The target was the flagellar FliJ protein from Caldicoprobacter.

Target sequence: MAKFKFSLDILLKVNKLKKRQVEAEYAKAQKELDKQLSILSGLLDEYQELTANMGHLAAKGTTVNDIRLYSSYFHMLQRRIKYQEQVVAQATKYLDDIKARLTGLIREVNVLSEMKERQYYAYRVEMERRHQKVVDEYAGYKIYRQGGLLNGGI

Starting minibinder sequence: MNREQRRALRDARRAVRRLARAIARSDDSDDGEEERKRRLREAAVRAGRALDAASKEYRSVPRPDKKEFFDRMSRLRATWFDLFEIVVAS

Predicted structure:
């Protein structure tokens, strides 16, 4: 059987390799986002514990020095949470950008794969037509030889 | 934000403002000094508890609203620390 050749096969292979690379990047970006969300969750737990402890101190009485200590810790924690929310937002955007790239590559691979499939089908149809033509020519040759033997031909 | 989350911020803001007004009006009262201190501490506790309730809502706030909610909640808490320091120092 003559070999089938897809004219865009190199492009299909390159796009499949790029897709695998972007899939790996997506998995890493998801892990990074999960890590940053875990850090944020811990900071929010700390924030809630601080406010609960301060509620108890307000009820029992406390010193100005204690209030200033808790206020200083609150401001530090607030700044860390604000920063971590920005880190989470950036990780989310990065993941969304990778998802958009992956979606584009999936479409390109699907288009090229469909084109390859259509060309292969056309190739198969042409090879069957050529095979049938050879069969028909051989059958005609056999009839001619039988007829020539009857005619004593030349 | 849903209605409960908006209510939690509104209740916290109202409680902090009441504390601020109570401090500002403490000289207008004919209460004794010990009754004044007790009343102000109770106002500080109520404001602190309203802020605690708002803080518990933060995790359930939709992501587009989280920044605004956290900023508003945090500003009220910072004000509460300032007011509570005045209450204790007096």
């Amino acid at each position: 059987m003559a070999k089938f050749k897809f004219s865009l096969d190199i492009l299909l292979k390159v796009n499949k390799l790029k897709k695998r690379q972007v899939e790996a990047e997506y998995a890493k970006a998801q892990k990074e986002l999960d890590k940053q969300l875990s850090i944020l969750s811990g900071l929010l737990d700390e924030y809630q514990e601080l406010t609960a402890n301060m509620g108890h101190l307000a009820a029992k009485g406390t010193t100005v020095n204690d209030i200033r200590l808790y206020s200083s810790y609150f401001h530090m924690l607030q700044r860390r949470i604000k920063y971590q929310e920005q880190v989470v937002a950036q990780a989310t955007k990065y993941l969304d950008d990778i998802k958009a790239r992956l979606t584009g590559l999936i479409r390109e691979v699907n288009v090229l794969s469909e084109m390859k499939e259509r060309q292969y089908y056309a190739y198969r149809v042409e090879m069957e037509r050529r095979h049938q033509k050879v069969v028909d020519e051989y059958a005609g040759y056999k009839i001619y030889r039988q007829g020539g033997l009857l005619n004593g031909g030349i | 934000m849903n209605r409960e989350q908006r209510r939690a911020l509104r209740d916290a803001r109202r409680a902090v403002r009441r504390l601020a007004r109570a401090i500002a009006r403490s000289d207008d009262s004919d209460d004794g000094e010990e009754e004044r201190k007790r009343r102000l501490r109770e106002a500080a506790v109520r404001a602190g508890r309203a802020l605690d309730a708002a803080s518990k809502e933060y995790r359930s706030v939709p992501r587009p609203d989280k920044k605004e909610f956290f900023d508003r909640m945090s500003r009220l808490r910072a004000t509460w620390f300032d007011l509570f320091e005045i209450v204790v120092a007096s």

All structures and effects on binding described here were predicted by computation, and none was measured in a laboratory.

## Design 1: D71L

Binder D71, on helix 3, formed a salt bridge with target K82. With D71L on the binder, predicted binding was flat against the starting design. Leucine only grazed K82, and binder Y58 lost its hydrogen bond to target E85, while binder S55 gained one to target T51. The salt bridge appeared dispensable, but the mutation was not kept.

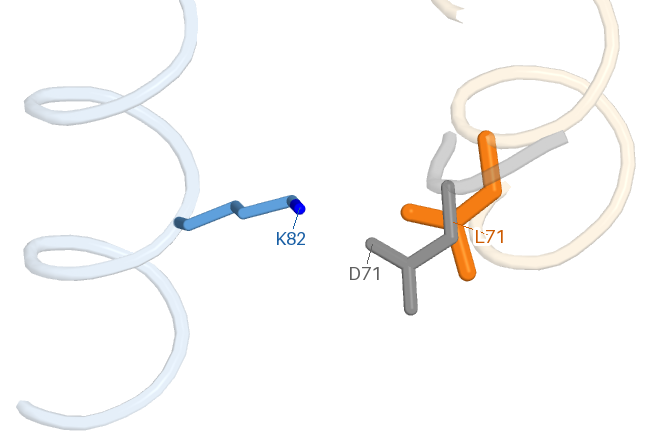
Binder D71L beside target K82, with the old side chain in gray, the new one in orange and target residues in blue. In every panel, a dashed line is a polar contact in that particular model; some don't hold up in repeat predictions, and the text doesn't count them.

## Design 2: F70G+D71Y

Binder F70, on helix 3, lay against target Y47, Q78, I81 and K82, beside the salt bridge made by binder D71. Predicted binding after F70G+D71Y was weaker, and the starting design was retained. Neither new residue held a steady contact, and binder Y58 lost target L44 and E85. Since position 71 had tolerated leucine, removal of the F70 ring was the likelier cause, although neither mutation was tested alone. Glycine offers no side chain for packing and tends to destabilize helices.

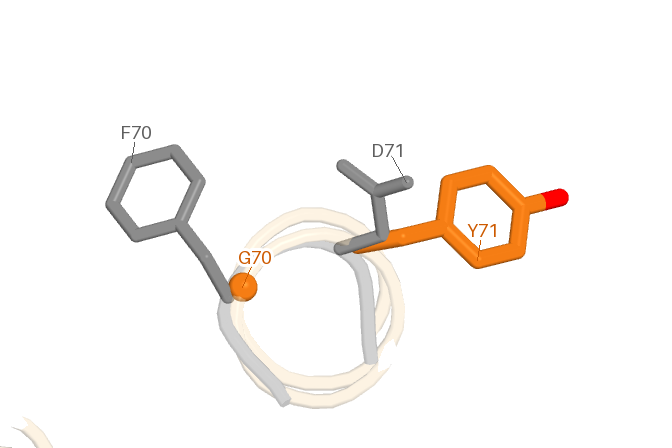
Binder F70G+D71Y, with the old binder superimposed on the new pose and no target residue near enough to draw.

## Design 3: K66R

Binder K66, on helix 3, made only glancing contact with target E85. With K66R swapped in, the binder was predicted to bind much like the starting design, which stayed in place. The arginine found no steady partner, though binder R63 gained a salt bridge with target E85. Exchanging positive residues at this marginal position apparently mattered little.

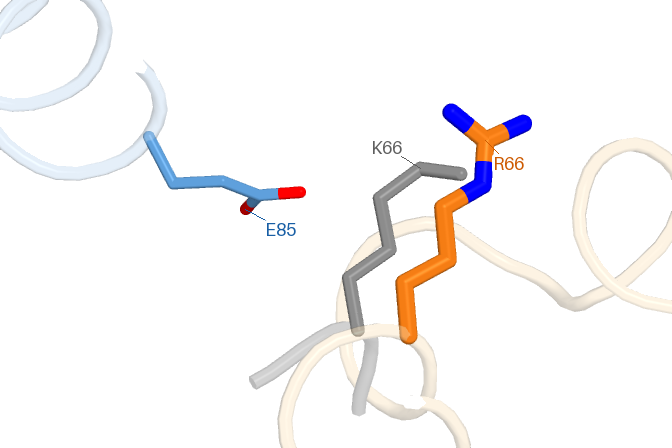
Binder K66R, shown with target E85.

## Design 4: D71E+F81H

Binder D71 paired with target K82, and binder F81, farther along helix 3, sat among target M54, Y70, S71 and F74. D71E+F81H sent predicted binding far down relative to the starting design and was discarded. Glutamate lost the salt bridge, and binder M73 lost target Y47. Histidine kept the same neighbors as phenylalanine, so contacts alone did not explain the size of the drop. A more polar ring may have suited this largely hydrophobic patch poorly, but its effect was not isolated.

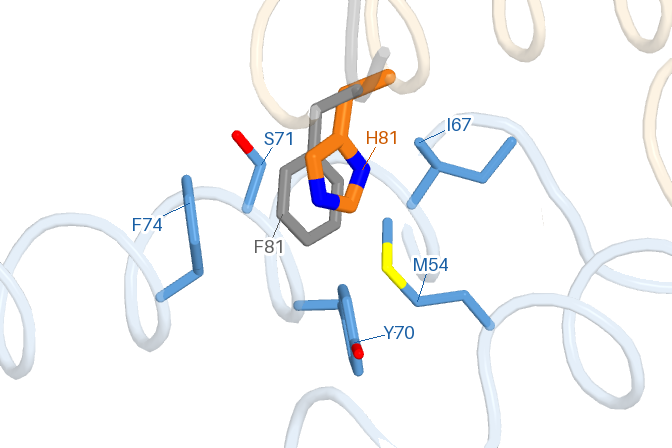
Binder F81H among target M54, I67, Y70, S71 and F74.

## Design 5: F81R+F84L

Binder F81 occupied the patch around target M54, Y70 and F74, while binder F84, one turn away, touched target M54, A58, T62 and I67. Computed binding after F81R+F84L was far weaker, and the pair was rejected. The variant could not be placed on the target with confidence, leaving its contacts unknown. Putting a charge into a hydrophobic patch while shrinking a neighboring side chain plausibly disrupted the packing.

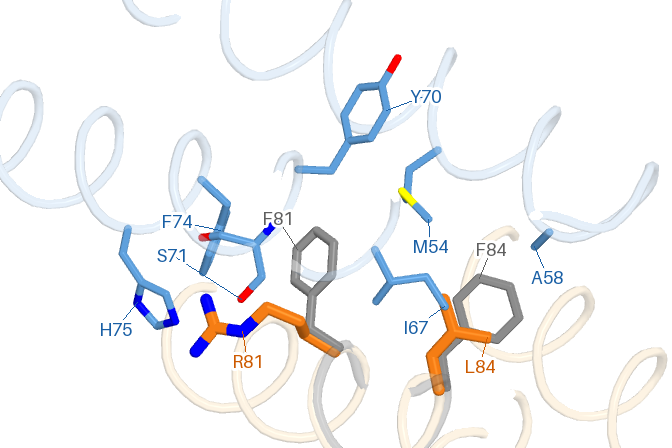
Binder F81R+F84L superimposed on the earlier design's pose, with target M54, A58, I67, Y70, S71, F74 and H75.

## Design 6: A89Q

Binder A89, at the end of helix 3, brushed target V64. Swapping in A89Q left predicted binding about level with the starting design, so it was not adopted. The longer side chain rested against V64, while binder F70 lost contact with target K82. Extra contact at this edge of the interface seemed to be worth little.

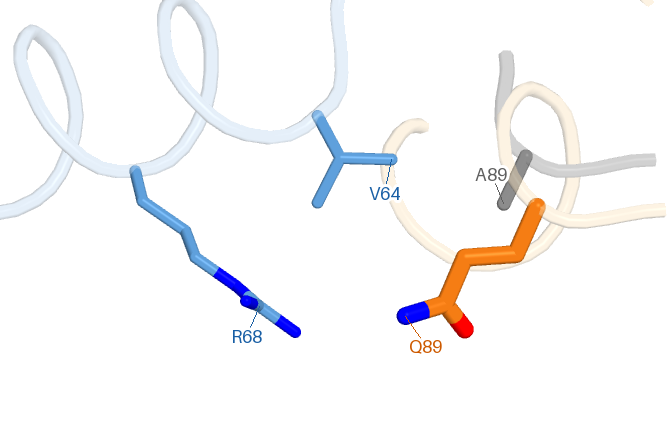
Binder A89Q near target V64 and R68.

## Design 7: Y58R+F70Y

Binder Y58, on helix 2, touched target L44 and hydrogen-bonded to target E85; binder F70 contacted target Y47, Q78, I81 and K82. With Y58R+F70Y, modelled binding was down against the starting design, and neither mutation was kept. Arginine only skimmed target L44 and Q48, and the new tyrosine lay against target L44, Y47 and I81. The salt bridges from binder R59 to target D45 and from binder D71 to target K82 disappeared. This suggested a shift into a less favorable pose, which either mutation could have caused.

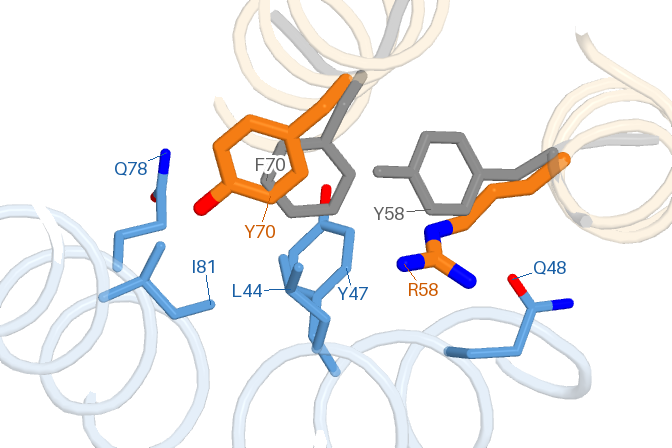
Binder Y58R+F70Y with target L44, Y47, Q48, Q78 and I81, the old binder overlaid on the new pose.

## Design 8: K56H

Binder K56, on helix 2, scarcely reached target Q48. Predicted binding after K56H was about the same, and lysine was retained. Histidine made equally little contact, although binder R59 gained a hydrogen bond to Q48. Position 56 was probably too peripheral for the change in charge and shape to matter.

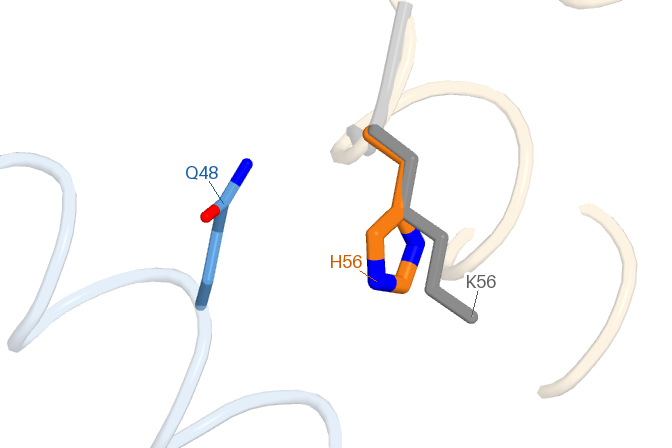
Binder K56H beside target Q48.

## Design 9: R63Q

Binder R63, early in helix 3, lightly touched target L37 and V88. With R63Q swapped in, the binder was expected to bind like the starting design, which remained the best design so far. Glutamine had no lasting target contact, while binder S55 and R77 gained hydrogen bonds to target T51. The arginine had apparently contributed little.

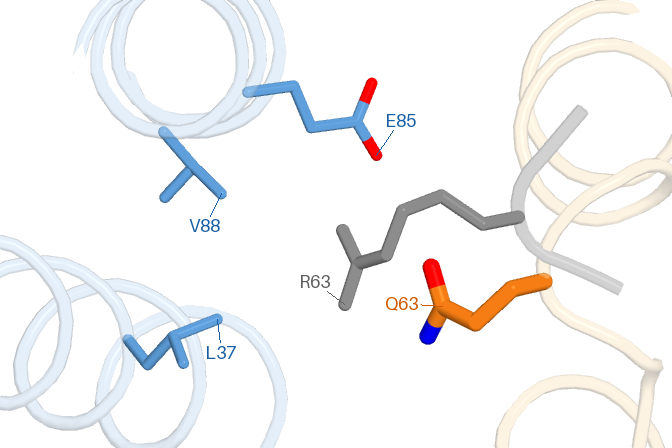
Binder R63Q, shown with target L37, E85 and V88.

## Design 10: G48A

Binder G48, on helix 2, had no consistent contact with the target. G48A on the binder brought predicted binding up relative to the starting design and was carried forward. The added methyl group met target M54, and binder R41 gained contact with target A58 and A59. Alanine probably filled a small hydrophobic gap beside the methionine, and it may also have steadied the helix, which it favors more than glycine does.

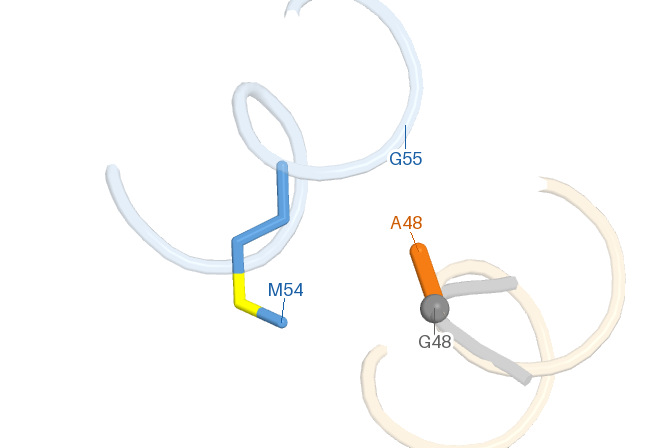
Binder G48A beside target M54 and G55.

## Design 11: D52H

In the G48A design, binder D52 on helix 2 rested against target T51 and A52. Modelled binding after D52H was essentially the same, and the G48A design stayed in place. Histidine kept those contacts and added hydrogen bonds to target T51 and the backbone of target Q48. Such bonds may yield little net benefit when they replace bonds to water.

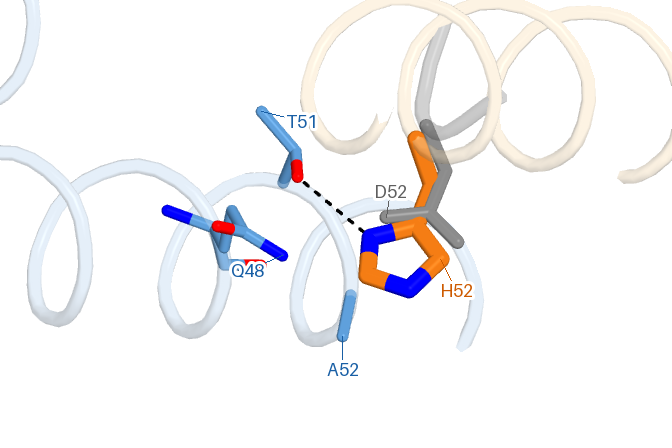
Binder D52H with target Q48, T51 and A52.

## Design 12: D52H+R77V

Binder D52 touched target T51 and A52. Binder R77, on helix 3, hydrogen-bonded to target Y47 and T51 and lay against target Y47, M54 and F74. Swapping in D52H+R77V gave a stronger predicted binder, making G48A+D52H+R77V the best design so far.

Histidine again hydrogen-bonded to target T51 and the Q48 backbone. Valine kept contact with target M54 and F74, and binder S55 gained contact with target Q48 and a hydrogen bond to T51. Because D52H alone had been neutral, the gain pointed to R77V, at least alongside histidine. A compact hydrophobic residue probably suited the methionine and phenylalanine better than a long, charged one, and may have let helix 2 settle closer.

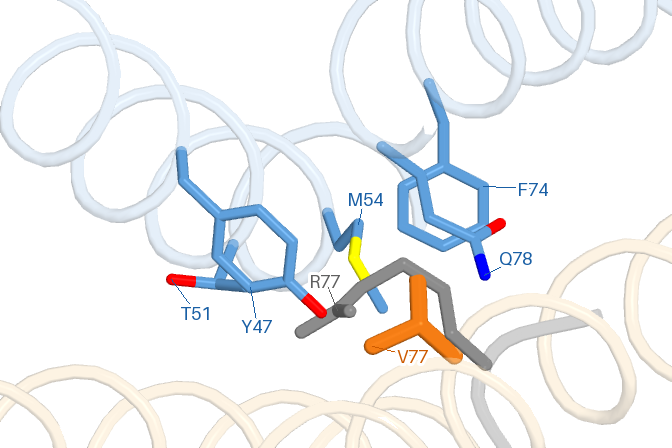
Binder R77V among target Y47, T51, M54, F74 and Q78.

## Design 13: R59Q+F81E

Binder R59, on helix 2, hydrogen-bonded to target S41 and Q48, touched L44 and formed a salt bridge with D45. Binder F81 contacted target L50, M54, Y70, S71 and F74. R59Q+F81E took predicted binding down from the best design so far and was dropped. Glutamine kept only the L44 contact, and glutamate engaged only S71, with which it formed a hydrogen bond. Both the lost polar network and the lost aromatic packing could have contributed.

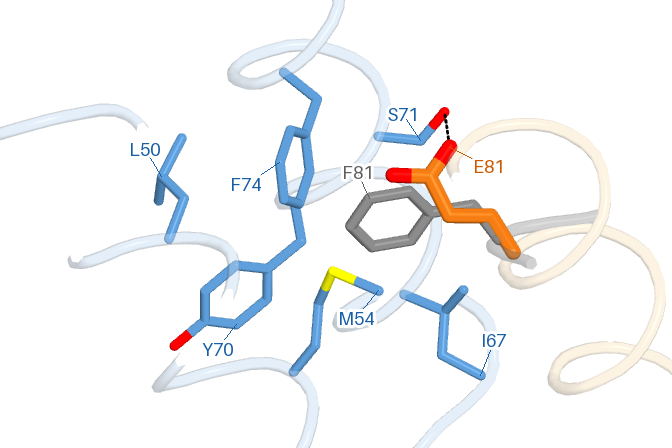
Binder F81E with target L50, M54, I67, Y70, S71 and F74.

## Design 14: F70L+E85L

Binder F70 lay against target Y47, Q78, I81 and K82, while binder E85, late in helix 3, touched target V64 and formed a salt bridge with target R68. Computed binding after F70L+E85L was about the same, and the pair was not kept. Binder L70 preserved all the ring's partners except Q78, and binder L85 met target V64 and I67. Binder R63 also gained a salt bridge with the target's own E85. Leucine seemed to provide adequate packing at both sites, though opposing effects could have cancelled.

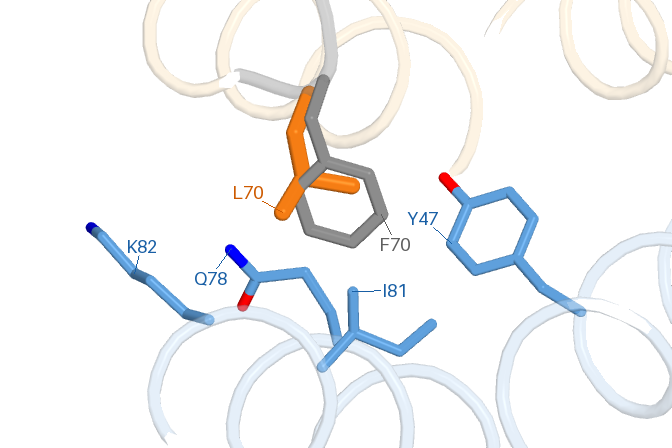
Binder F70L beside target Y47, Q78, I81 and K82.

## Design 15: A48Y+S74W

Binder A48 touched target M54, and binder S74, on helix 3, hydrogen-bonded to target Y47 and contacted target F74 and Q78. With A48Y+S74W swapped in, the design ended up a far weaker predicted binder and was rejected. Tyrosine spread over target T51, A52, M54 and G55, and tryptophan over target F74, H75 and Q78. However, the bond to Y47 vanished, and binder H52, S55 and R59 each lost an interaction with target Q48. One or both bulky rings probably wedged apart closely fitting helices.

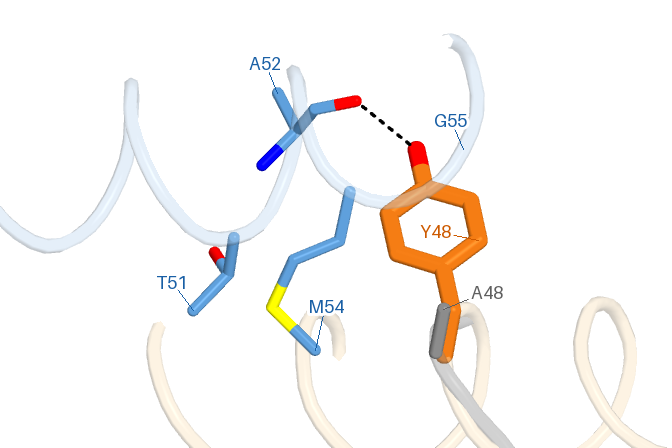
Binder A48Y against target T51, A52, M54 and G55.

## Design 16: E85D

Binder E85 rested on target V64 and R68 and paired with the charge of the latter. E85D left predicted binding flat against the best design so far and was not adopted. The shorter aspartate kept the salt bridge but gave up the packing, and binder F84 lost target T62. Side-chain length appeared to matter little here.

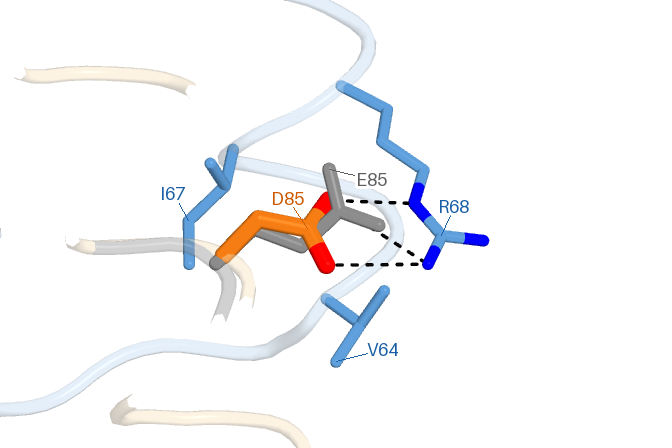
Binder E85D near target V64, I67 and R68.

## Design 17: A78Q+E85W

Binder A78, on helix 3, grazed target F74 and H75, and binder E85 engaged target V64 and R68. Predicted binding after A78Q+E85W was about the same, so neither was carried forward. Glutamine hydrogen-bonded to target H75, tryptophan lay against target V64 and I67, and binder R63 gained a salt bridge with target E85. These contacts may have offset the lost salt bridge to R68, or all may have been minor.

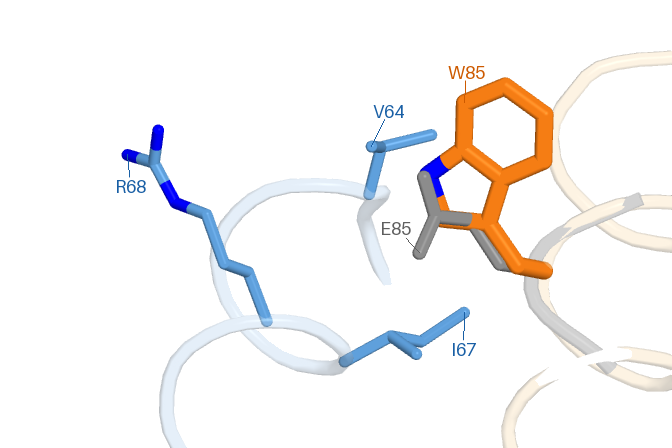
Binder E85W with target V64, I67 and R68.

## Design 18: H52R

Binder H52 contacted target Q48, T51 and A52, hydrogen-bonding to T51 and the Q48 backbone. With H52R swapped in, the binder was predicted to bind much like the best design so far, and histidine was retained. Arginine still lay against T51 and A52 but lacked the hydrogen bonds, again suggesting that they added little.

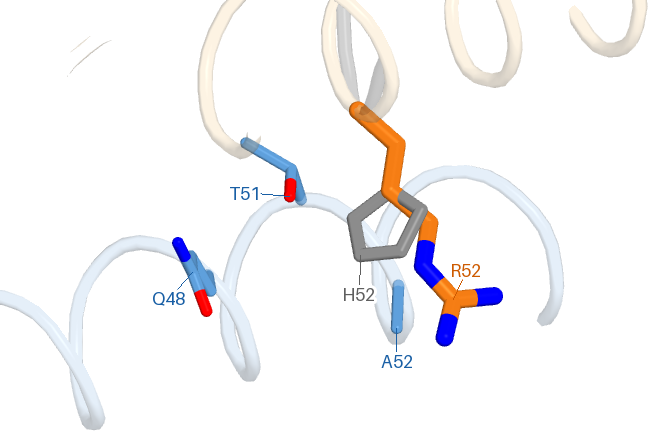
Binder H52R beside target Q48, T51 and A52.

## Final design and target preferences

The best design overall was G48A+D52H+R77V, from design 12. Its predicted binding was far stronger than that of the starting design, and its interface was modelled with confidence.

Final sequence: MNREQRRALRDARRAVRRLARAIARSDDSDDGEEERKRRLREAAVRAARALHAASKEYRSVPRPDKKEFFDRMSRLVATWFDLFEIVVAS

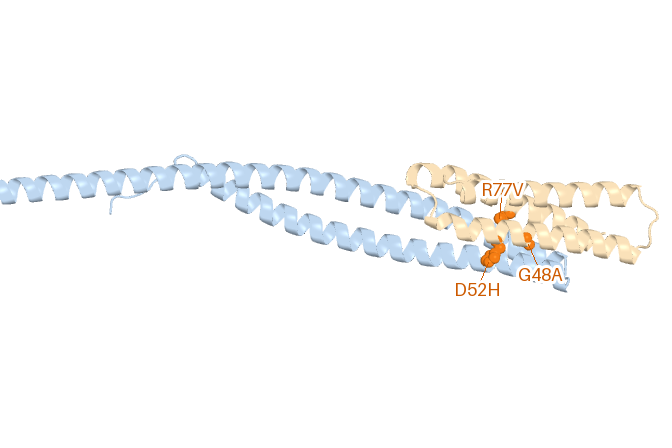
The whole final complex, with the target in pale blue, the binder in pale orange and the side chains of G48A+D52H+R77V as orange spheres.

The predictions favored a closely fitted hydrophobic center around target M54 and F74, with alanine at binder position 48, valine at 77 and phenylalanine at 81. Binder V45, W80, F84 and V88 extended this surface toward target A58, V64 and I67, though their individual contributions were not tested. Binder position 70 appeared to need a hydrophobic side chain, phenylalanine or leucine, against target Y47 and I81. Nearby, the favored design kept a small serine at binder position 74, along with binder Y58 and R59, which covered target L44 and made polar links to target E85, S41 and D45.

Binder positions 52, 56, 63, 66, 71, 78, 85 and 89 tolerated the substitutions tried, and added hydrogen bonds or salt bridges were no reliable sign of stronger predicted binding. The predictions disfavored designs with polar or charged residues at 81, large rings at 48 and 74, glycine or tyrosine at 70, or the loss of Y58 or R59, although each of these cautions came from paired mutations. Overall, they favored modest nonpolar side chains that filled the space beside target M54 without crowding it.